Side-chain edits in a nanobody modelled against a bacterial DUF4314 protein

The target was a bacterial DUF4314 domain-containing protein, or possibly one domain of it, with the sequence: MSRGQVEYLKRQYPPGTRVQLDSMGDDPRPIPAGTKGTVIAVDDIGQLHVNFDNGRSLGICPEVDSFHKISEQTESQELKMSM

The site comprised several strands and adjoining loops, with a mixture of charged, polar and hydrophobic residues. The binder was a 124-residue nanobody (VHH) with the starting sequence: QVQLVESGGGLVQAGGSLRLSCAASGFTSNSRPMAWFRRAPGKEREFVAAIIGTGSFAYYTDSVKGRFTISRDHAKNTVSLQMNSLRPEDTAVYYCARSRKRGWDNYEESYDYWGQGTRVTVSA

Modelled complex:
């Protein structure tokens, strides 16, 4: 991953950004799809470091893991609709 | 041939400090994350801290944030854990570990090389 791609990721995922995991690549104990987490940081090699709400914390790789940003408003709407 | 060796454990009073060191040898690359885990008596091994890359990013479990500092000396192939303001609950055997993947993880299954451990005892 280029330095420019890393800097782009850092701008897109500042600390505190909420994300939802769509799928994990090869992992011995994959986090379930749909699990939400909070971005801690993006490192110099382009990994997003995430505290997932289920207690797992790890670096996710945009190149092999699928995830998307969620907003506080989107999370609130999802809770309201599931009531 | 591949080896991680911890040192620096010992007995210290609460409020004191201790510096652990982990010497890595036999690795052809030192770009993988390195971590410290600990096992308190009667408990499962738990994540303490990890360092990624050349030392730009460090991550800590909540109970040690602000008290422990992980660092990496790339030239000496060592990882250190500076432990300040120690508490009796920090009593454990501390293990150095190397990640099997590019990213750090708080699950121990993501680490494929482990040291023998160094014992830290914090007296009240």
């Amino acid at each position: 991953m280029s330095r420019g791609q890393v800097e782009y990721l850092k701008r897109q995922y500042p600390p505190g950004t909420r994300v939802q995991l769509d799928s994990m690549g090869d992992d011995p104990r994959p986090i379930p799809a749909g699990t939400k987490g909070t971005v801690i940081a993006v490192d110099d090699i382009g990994q997003l470091h995430v505290n997932f709400d289920n207690g797992r914390s790890l670096g996710i790789c945009p190149e092999v893991d699928s995830f998307h940003k969620i907003s506080e408003q989107t999370e609130s709407q999802e809770l309201k609709m599931s009531m | 041939q591949v080896q991680l060796v911890e040192s620096g454990g010992g007995l210290v009073q609460a409020g004191g400090s201790l510096r652990l060191s982990c010497a890595a040898s036999g690795f052809t690359s030192n770009s993988r994350p390195m971590a410290w885990f600990r096992r308190a008596p009667g408990k499962e091994r738990e994540f303490v801290a990890a360092i990624i890359g050349t030392g730009s990013f460090a991550y800590y479990t909540d109970s040690v944030k602000g008290r422990f500092t992980i660092s990496r000396d790339h030239a000496k192939n060592t990882v250190s854990l500076q432990m300040n303001s120690l508490r009796p609950e920090d009593t454990a055997v501390y293990y150095c570990a190397r990640s099997r993947k590019r990213g750090w993880d708080n699950y121990e299954e993501s680490y494929d090389y482990w040291g023998q451990g160094t014992r830290v005892t914090v007296s009240a």

All structures and outcomes below were computed, not measured. Numbering runs sequentially along each chain and follows no antibody scheme. Each candidate was made by editing the best binder so far, called the baseline, and was compared with it.

With I52T+K101G, in the binding loops CDR2 and CDR3, predicted affinity decreased. The edits put a small polar group in place of a hydrophobic one and removed a positive charge. Neither this candidate nor the start could be placed reliably on the target, so no contact explained the decline, and the start remained the baseline.

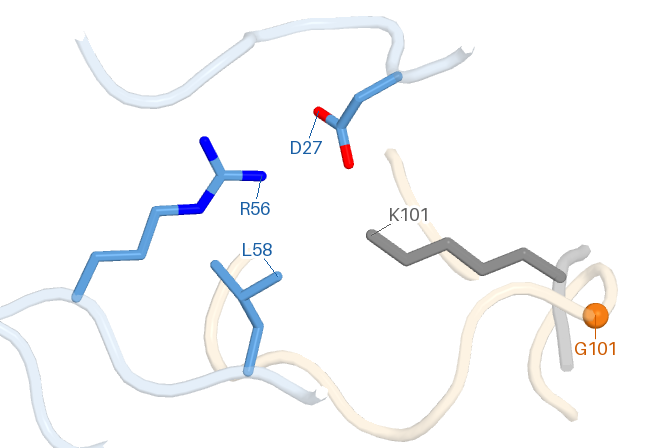
K101G is shown near target D27, R56 and L58, with the old side chain gray, the new one orange and target residues blue. Dashes in these pictures mark polar contacts in a single prediction; the discussion ignores those that don't recur across predictions.

When K101R was assessed, the binder was predicted to perform about like the baseline. Arginine preserved the positive charge at this CDR3 position, but the binding geometry stayed uncertain, and the edit was not kept.

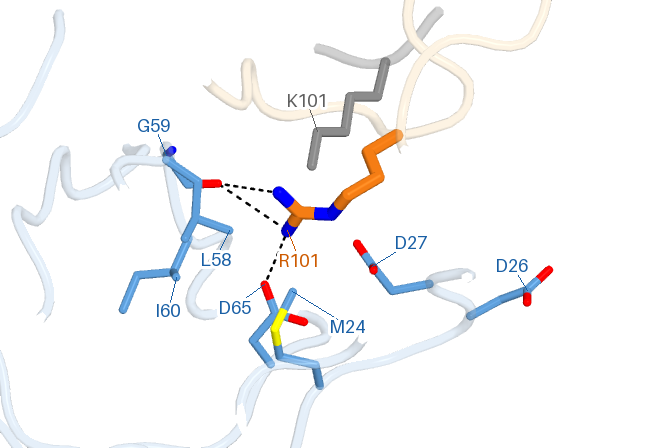
K101R is shown with target residues including D26, D27 and L58.

The CDR3 pair N106T+Y107D was expected to strengthen binding greatly. A credible complex now emerged, in which T106 lay against target S57 and hydrogen-bonded to its backbone, partly through its own main chain. D107 rested against target R56 and formed salt bridges with target R29 and R56. An acid plausibly suited these arginines, while threonine favors the extended conformation used in strand pairing. Neither edit was tested alone, and both entered the new baseline.

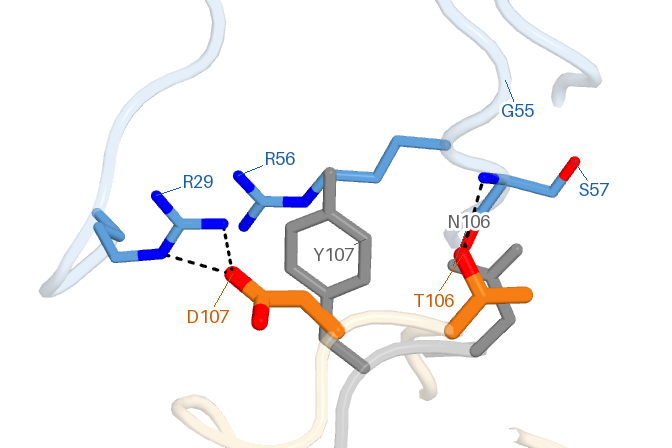
N106T+Y107D is shown with target R29, G55, R56 and S57.

For R100S, in CDR3, computed affinity was far lower than the baseline's. R100 had leaned on P28 in a target loop, and with serine the complex was no longer well defined. The long arginine side chain probably offered the proline ring a surface that serine was too short to supply.

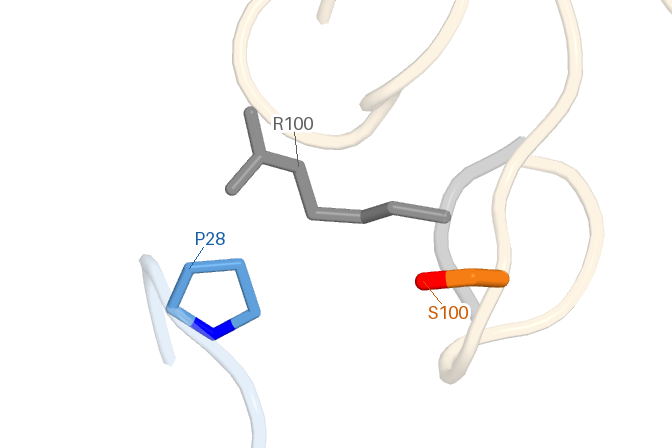
R100S is shown beside target P28.

With R100L, the modelled association deteriorated sharply, and the binder again had no dependable placement. Leucine is larger than serine and hydrophobic, so nonpolar bulk near target P28 was apparently insufficient. Arginine's reach or charge may have mattered, and R100 was retained.

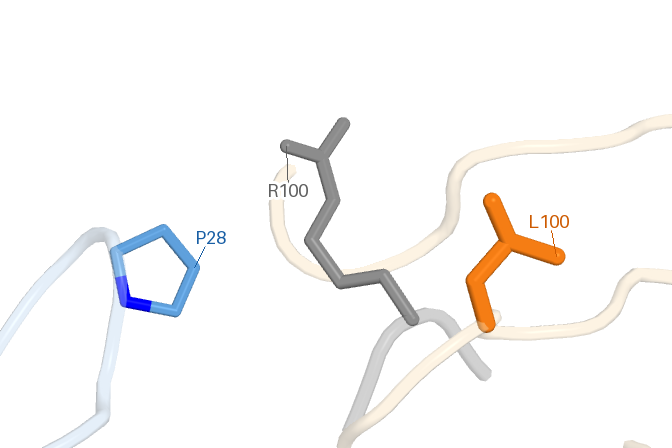
R100L is shown near target P28, with the variant laid onto the earlier design's pose.

In short, the prediction for W104N+T106L was much worse. In the baseline's CDR3, W104 had contacted target H49, S57, L58 and G59, with a hydrogen bond to H49 and a main-chain bond to G59, while T106 had paired with target S57. The candidate had no reliable binding geometry. Losing the large ring, the threonine or both could have been responsible.

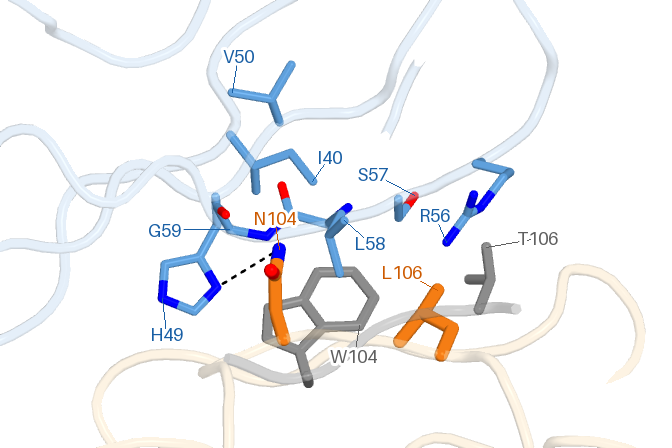
W104N+T106L is shown with target residues including H49, S57, L58 and G59.

In the case of R100L+W104F, predicted affinity fell steeply. The edits replaced both the arginine beside target P28 and the tryptophan beside target H49, leaving the complex unresolved. Because R100L had been very damaging alone, this candidate said little about phenylalanine.

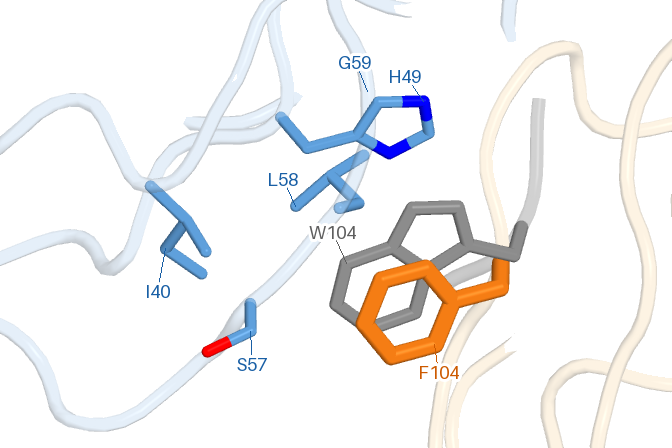
The W104F edit of this pair is shown with target I40, H49, S57, L58 and G59.

Assessed alone, W104F was predicted to fall far short of the baseline, with no trustworthy placement. Phenylalanine is aromatic but smaller than tryptophan and lacks its ring NH donor. The surface around target H49 and L58 thus seemed to require the indole's size, its hydrogen bonding or both, and W104 stayed.

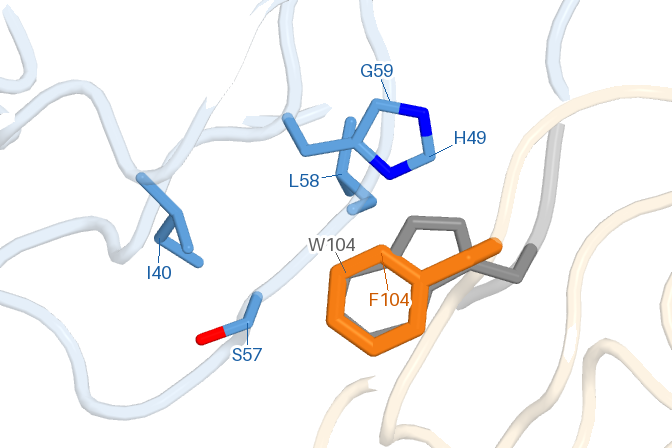
W104F is shown with target I40, H49, S57, L58 and G59.

T106S was expected to weaken binding severely. Serine kept a hydroxyl and could in principle have made the same hydrogen bonds to target S57, yet the complex became uncertain. Threonine's extra methyl group may have helped by contacting that residue or by holding the binder's backbone extended.

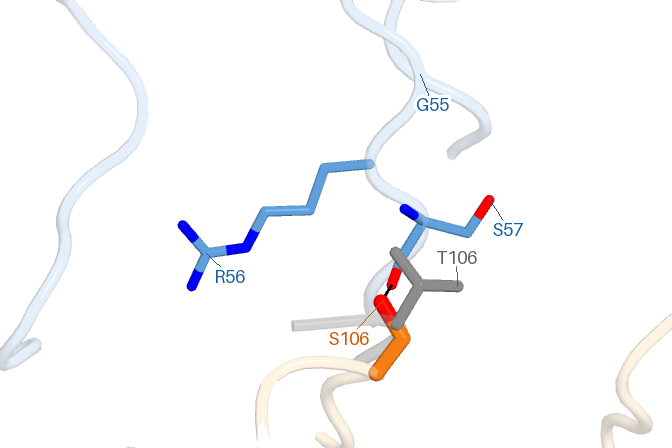
T106S is shown with target G55, R56 and S57.

The CDR3 candidate S110K had a much lower computed affinity than the baseline. S110 had only grazed target D27 and R56, so lost contacts hardly explained why the binder could no longer be placed. Lysine might have crowded the interface edge or been repelled by target R56, and it was not kept.

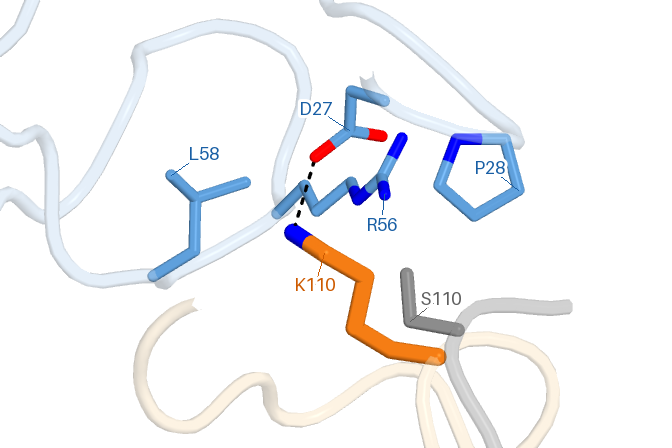
S110K is shown with target D27, P28, R56 and L58.

With I52T, in CDR2, the modelled association improved. I52 had pressed against target D43, whereas T52 only brushed target Q47 and H49. The gain therefore may have come from withdrawing a hydrophobic group from a carboxylate that prefers to stay hydrated. The edit joined N106T+Y107D in the baseline. Its earlier poor showing could have reflected either the accompanying K101G or the different starting CDR3.

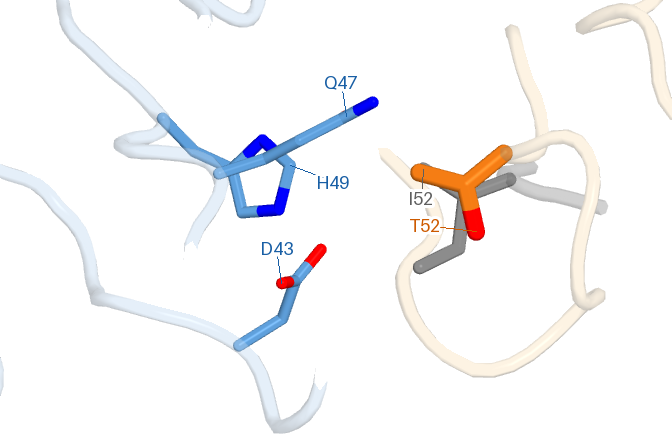
I52T is shown with target D43, Q47 and H49.

Put briefly, Y59T+G103L was predicted to be far worse. In CDR2, Y59 had lain against target I40 and S57 and hydrogen-bonded to target N51 and S57, while G103 in CDR3 had lightly touched target Q47 and G59. No convincing complex remained. Threonine may have lacked tyrosine's reach, or leucine may have been too bulky, but the effects were not separated.

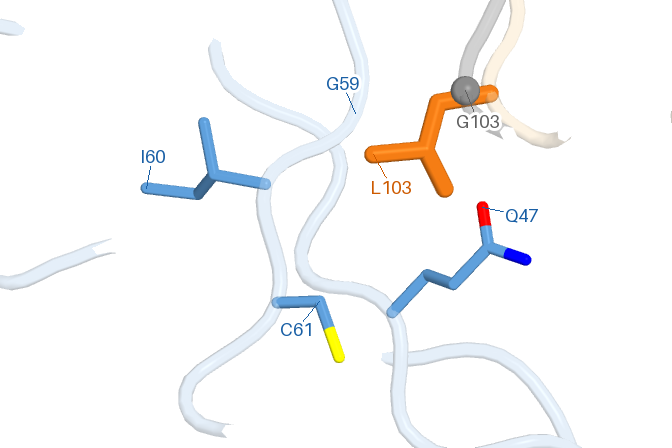
The G103L edit of this pair is shown with target Q47, G59, I60 and C61.

Following T106D, predicted affinity decreased, and threonine was retained. Aspartate preserved the hydrogen bonds to the backbone of target S57 and added contact with target R56, though no salt bridge. The contacts thus did not explain the loss. Together with the serine result, it suggested a preference for threonine's branched shape.

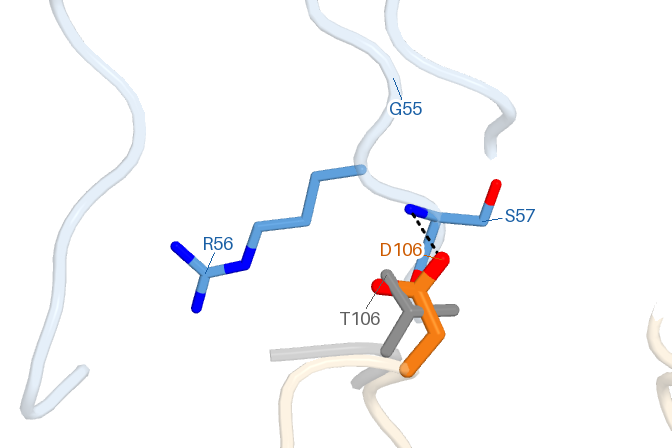
T106D is shown with target G55, R56 and S57.

On assessment, the CDR3 edit D105H was predicted to underperform the baseline by a wide margin. D105 had formed a salt bridge with target R56 and touched target L58, while lying near the similarly charged target D27. Histidine left the binding geometry undefined. Any relief of repulsion was probably outweighed by losing the salt bridge or introducing a bulkier ring.

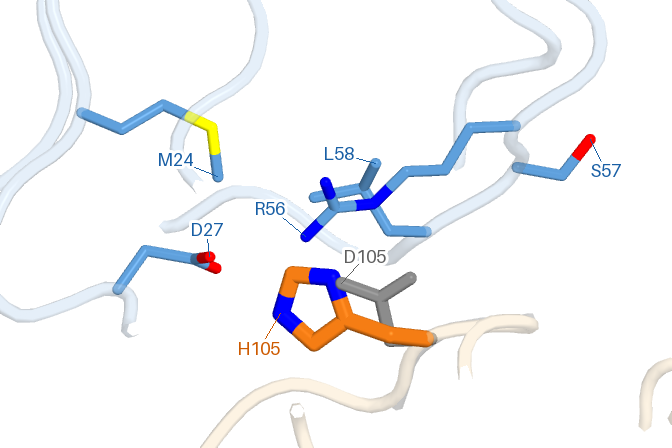
D105H is shown near target D27, R56 and L58, with the variant laid onto the earlier design's pose.

The expectation for K101G+W104F was much weaker binding. K101 had formed a salt bridge with target D27 despite the nearby positive charge of target R56, and W104 had spanned target H49 and S57 to G59. The candidate could not be positioned with confidence. Since W104F alone had already caused a large decline, the cost of removing lysine remained unknown.

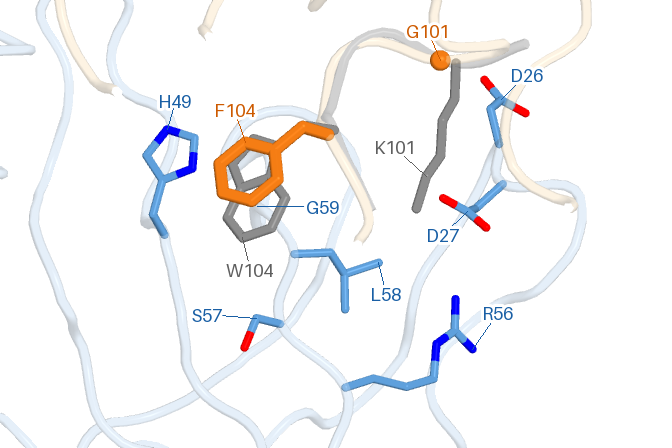
K101G+W104F is shown with target residues including D27, H49, R56 and G59.

For G103A, computed affinity was higher than the baseline's. Glycine had made only glancing contact with target Q47 and G59, whereas alanine settled against G59. Its methyl group probably filled a small gap and may have stiffened the loop next to binder W104. Leucine might have overfilled that gap, although it was tested only alongside Y59T. G103A was carried forward.

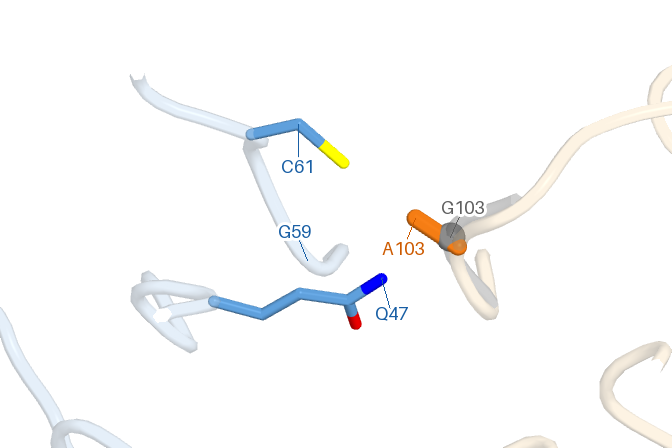
G103A is shown with target Q47, G59 and C61.

With T52R, the modelled association worsened greatly. T52 had scarcely met target D43 and H49. Arginine gained a salt bridge with target D43 and contact with target I45, but binder T54 lost its own contact with I45. The long side chain may have displaced CDR2, at a cost the salt bridge did not repay. Threonine, the smallest residue tried here, was retained.

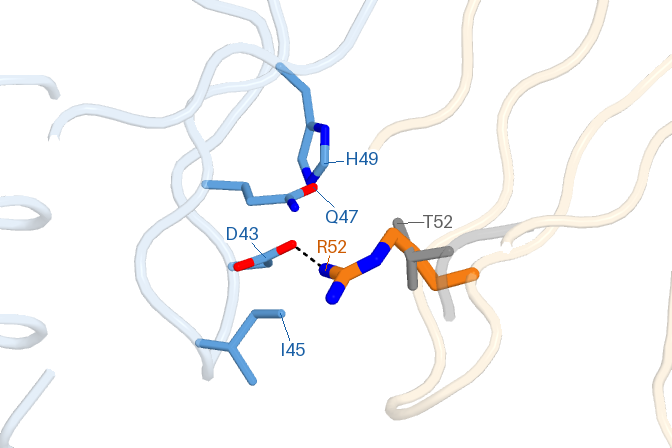
T52R is shown with target D43, I45, Q47 and H49.

In sum, the prediction for W104I was far worse. Tryptophan's contacts with target H49 and S57 to G59 gave way to an ill-defined complex. Isoleucine is hydrophobic but has neither a broad flat face nor a side-chain donor, which again pointed to a specific need for the indole.

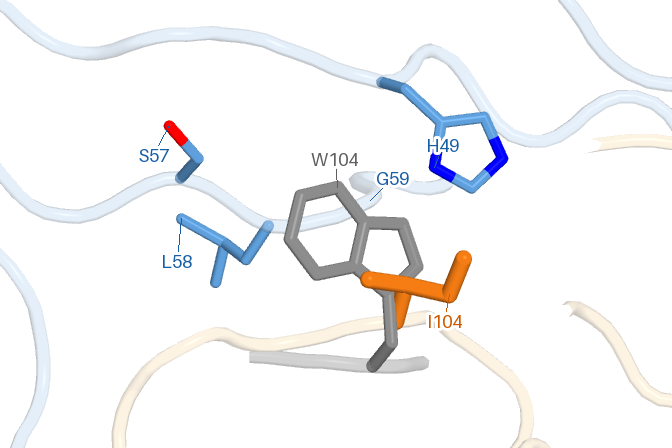
W104I is shown with target H49, S57, L58 and G59.

The highest-ranked design carried I52T+G103A+N106T+Y107D. It was predicted to be far better than the start, although its interface was modelled with only moderate confidence. Its sequence was: QVQLVESGGGLVQAGGSLRLSCAASGFTSNSRPMAWFRRAPGKEREFVAAITGTGSFAYYTDSVKGRFTISRDHAKNTVSLQMNSLRPEDTAVYYCARSRKRAWDTDEESYDYWGQGTRVTVSA

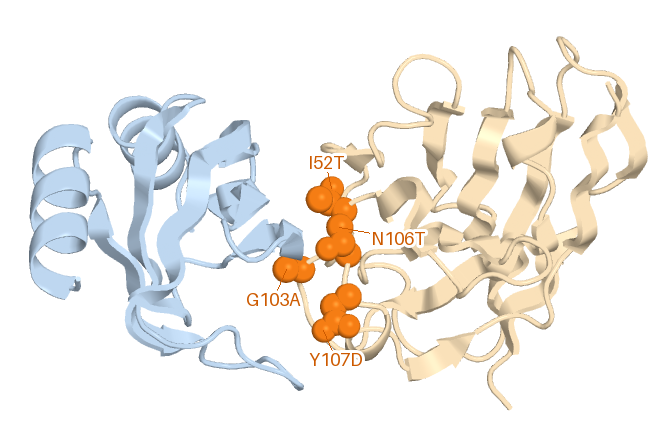
The final complex is shown with the target pale blue, the binder pale orange and side chains that differ from the start as orange spheres.

Overall, the predictions favored an interface carried by CDR3 along the target strand from R56 to G59. They called for tryptophan at binder position 104 against target H49, and threonine at 106 paired with target S57. They also favored aspartate at 105 facing target R56, arginine at 100 against target P28, and a compact alanine at 103. Aspartate at 107 complemented target R29 and R56, and lysine at 101 complemented target D27, although neither charge's contribution was isolated.

In CDR2, the predictions favored a small polar residue at 52. Binder T54 met target I45, binder F57 covered target I40, A41 and H49, and binder Y59 reached target N51 and S57, though none of these three was edited alone. The changes to avoid were bulky residues at 52, lysine at 110, loss of the acid at 105, shorter neutral residues at 100, and even conservative replacements at 104 and 106. An added charge was not favored merely because an opposite one lay nearby on the target, and it appeared that the side chain also had to fit.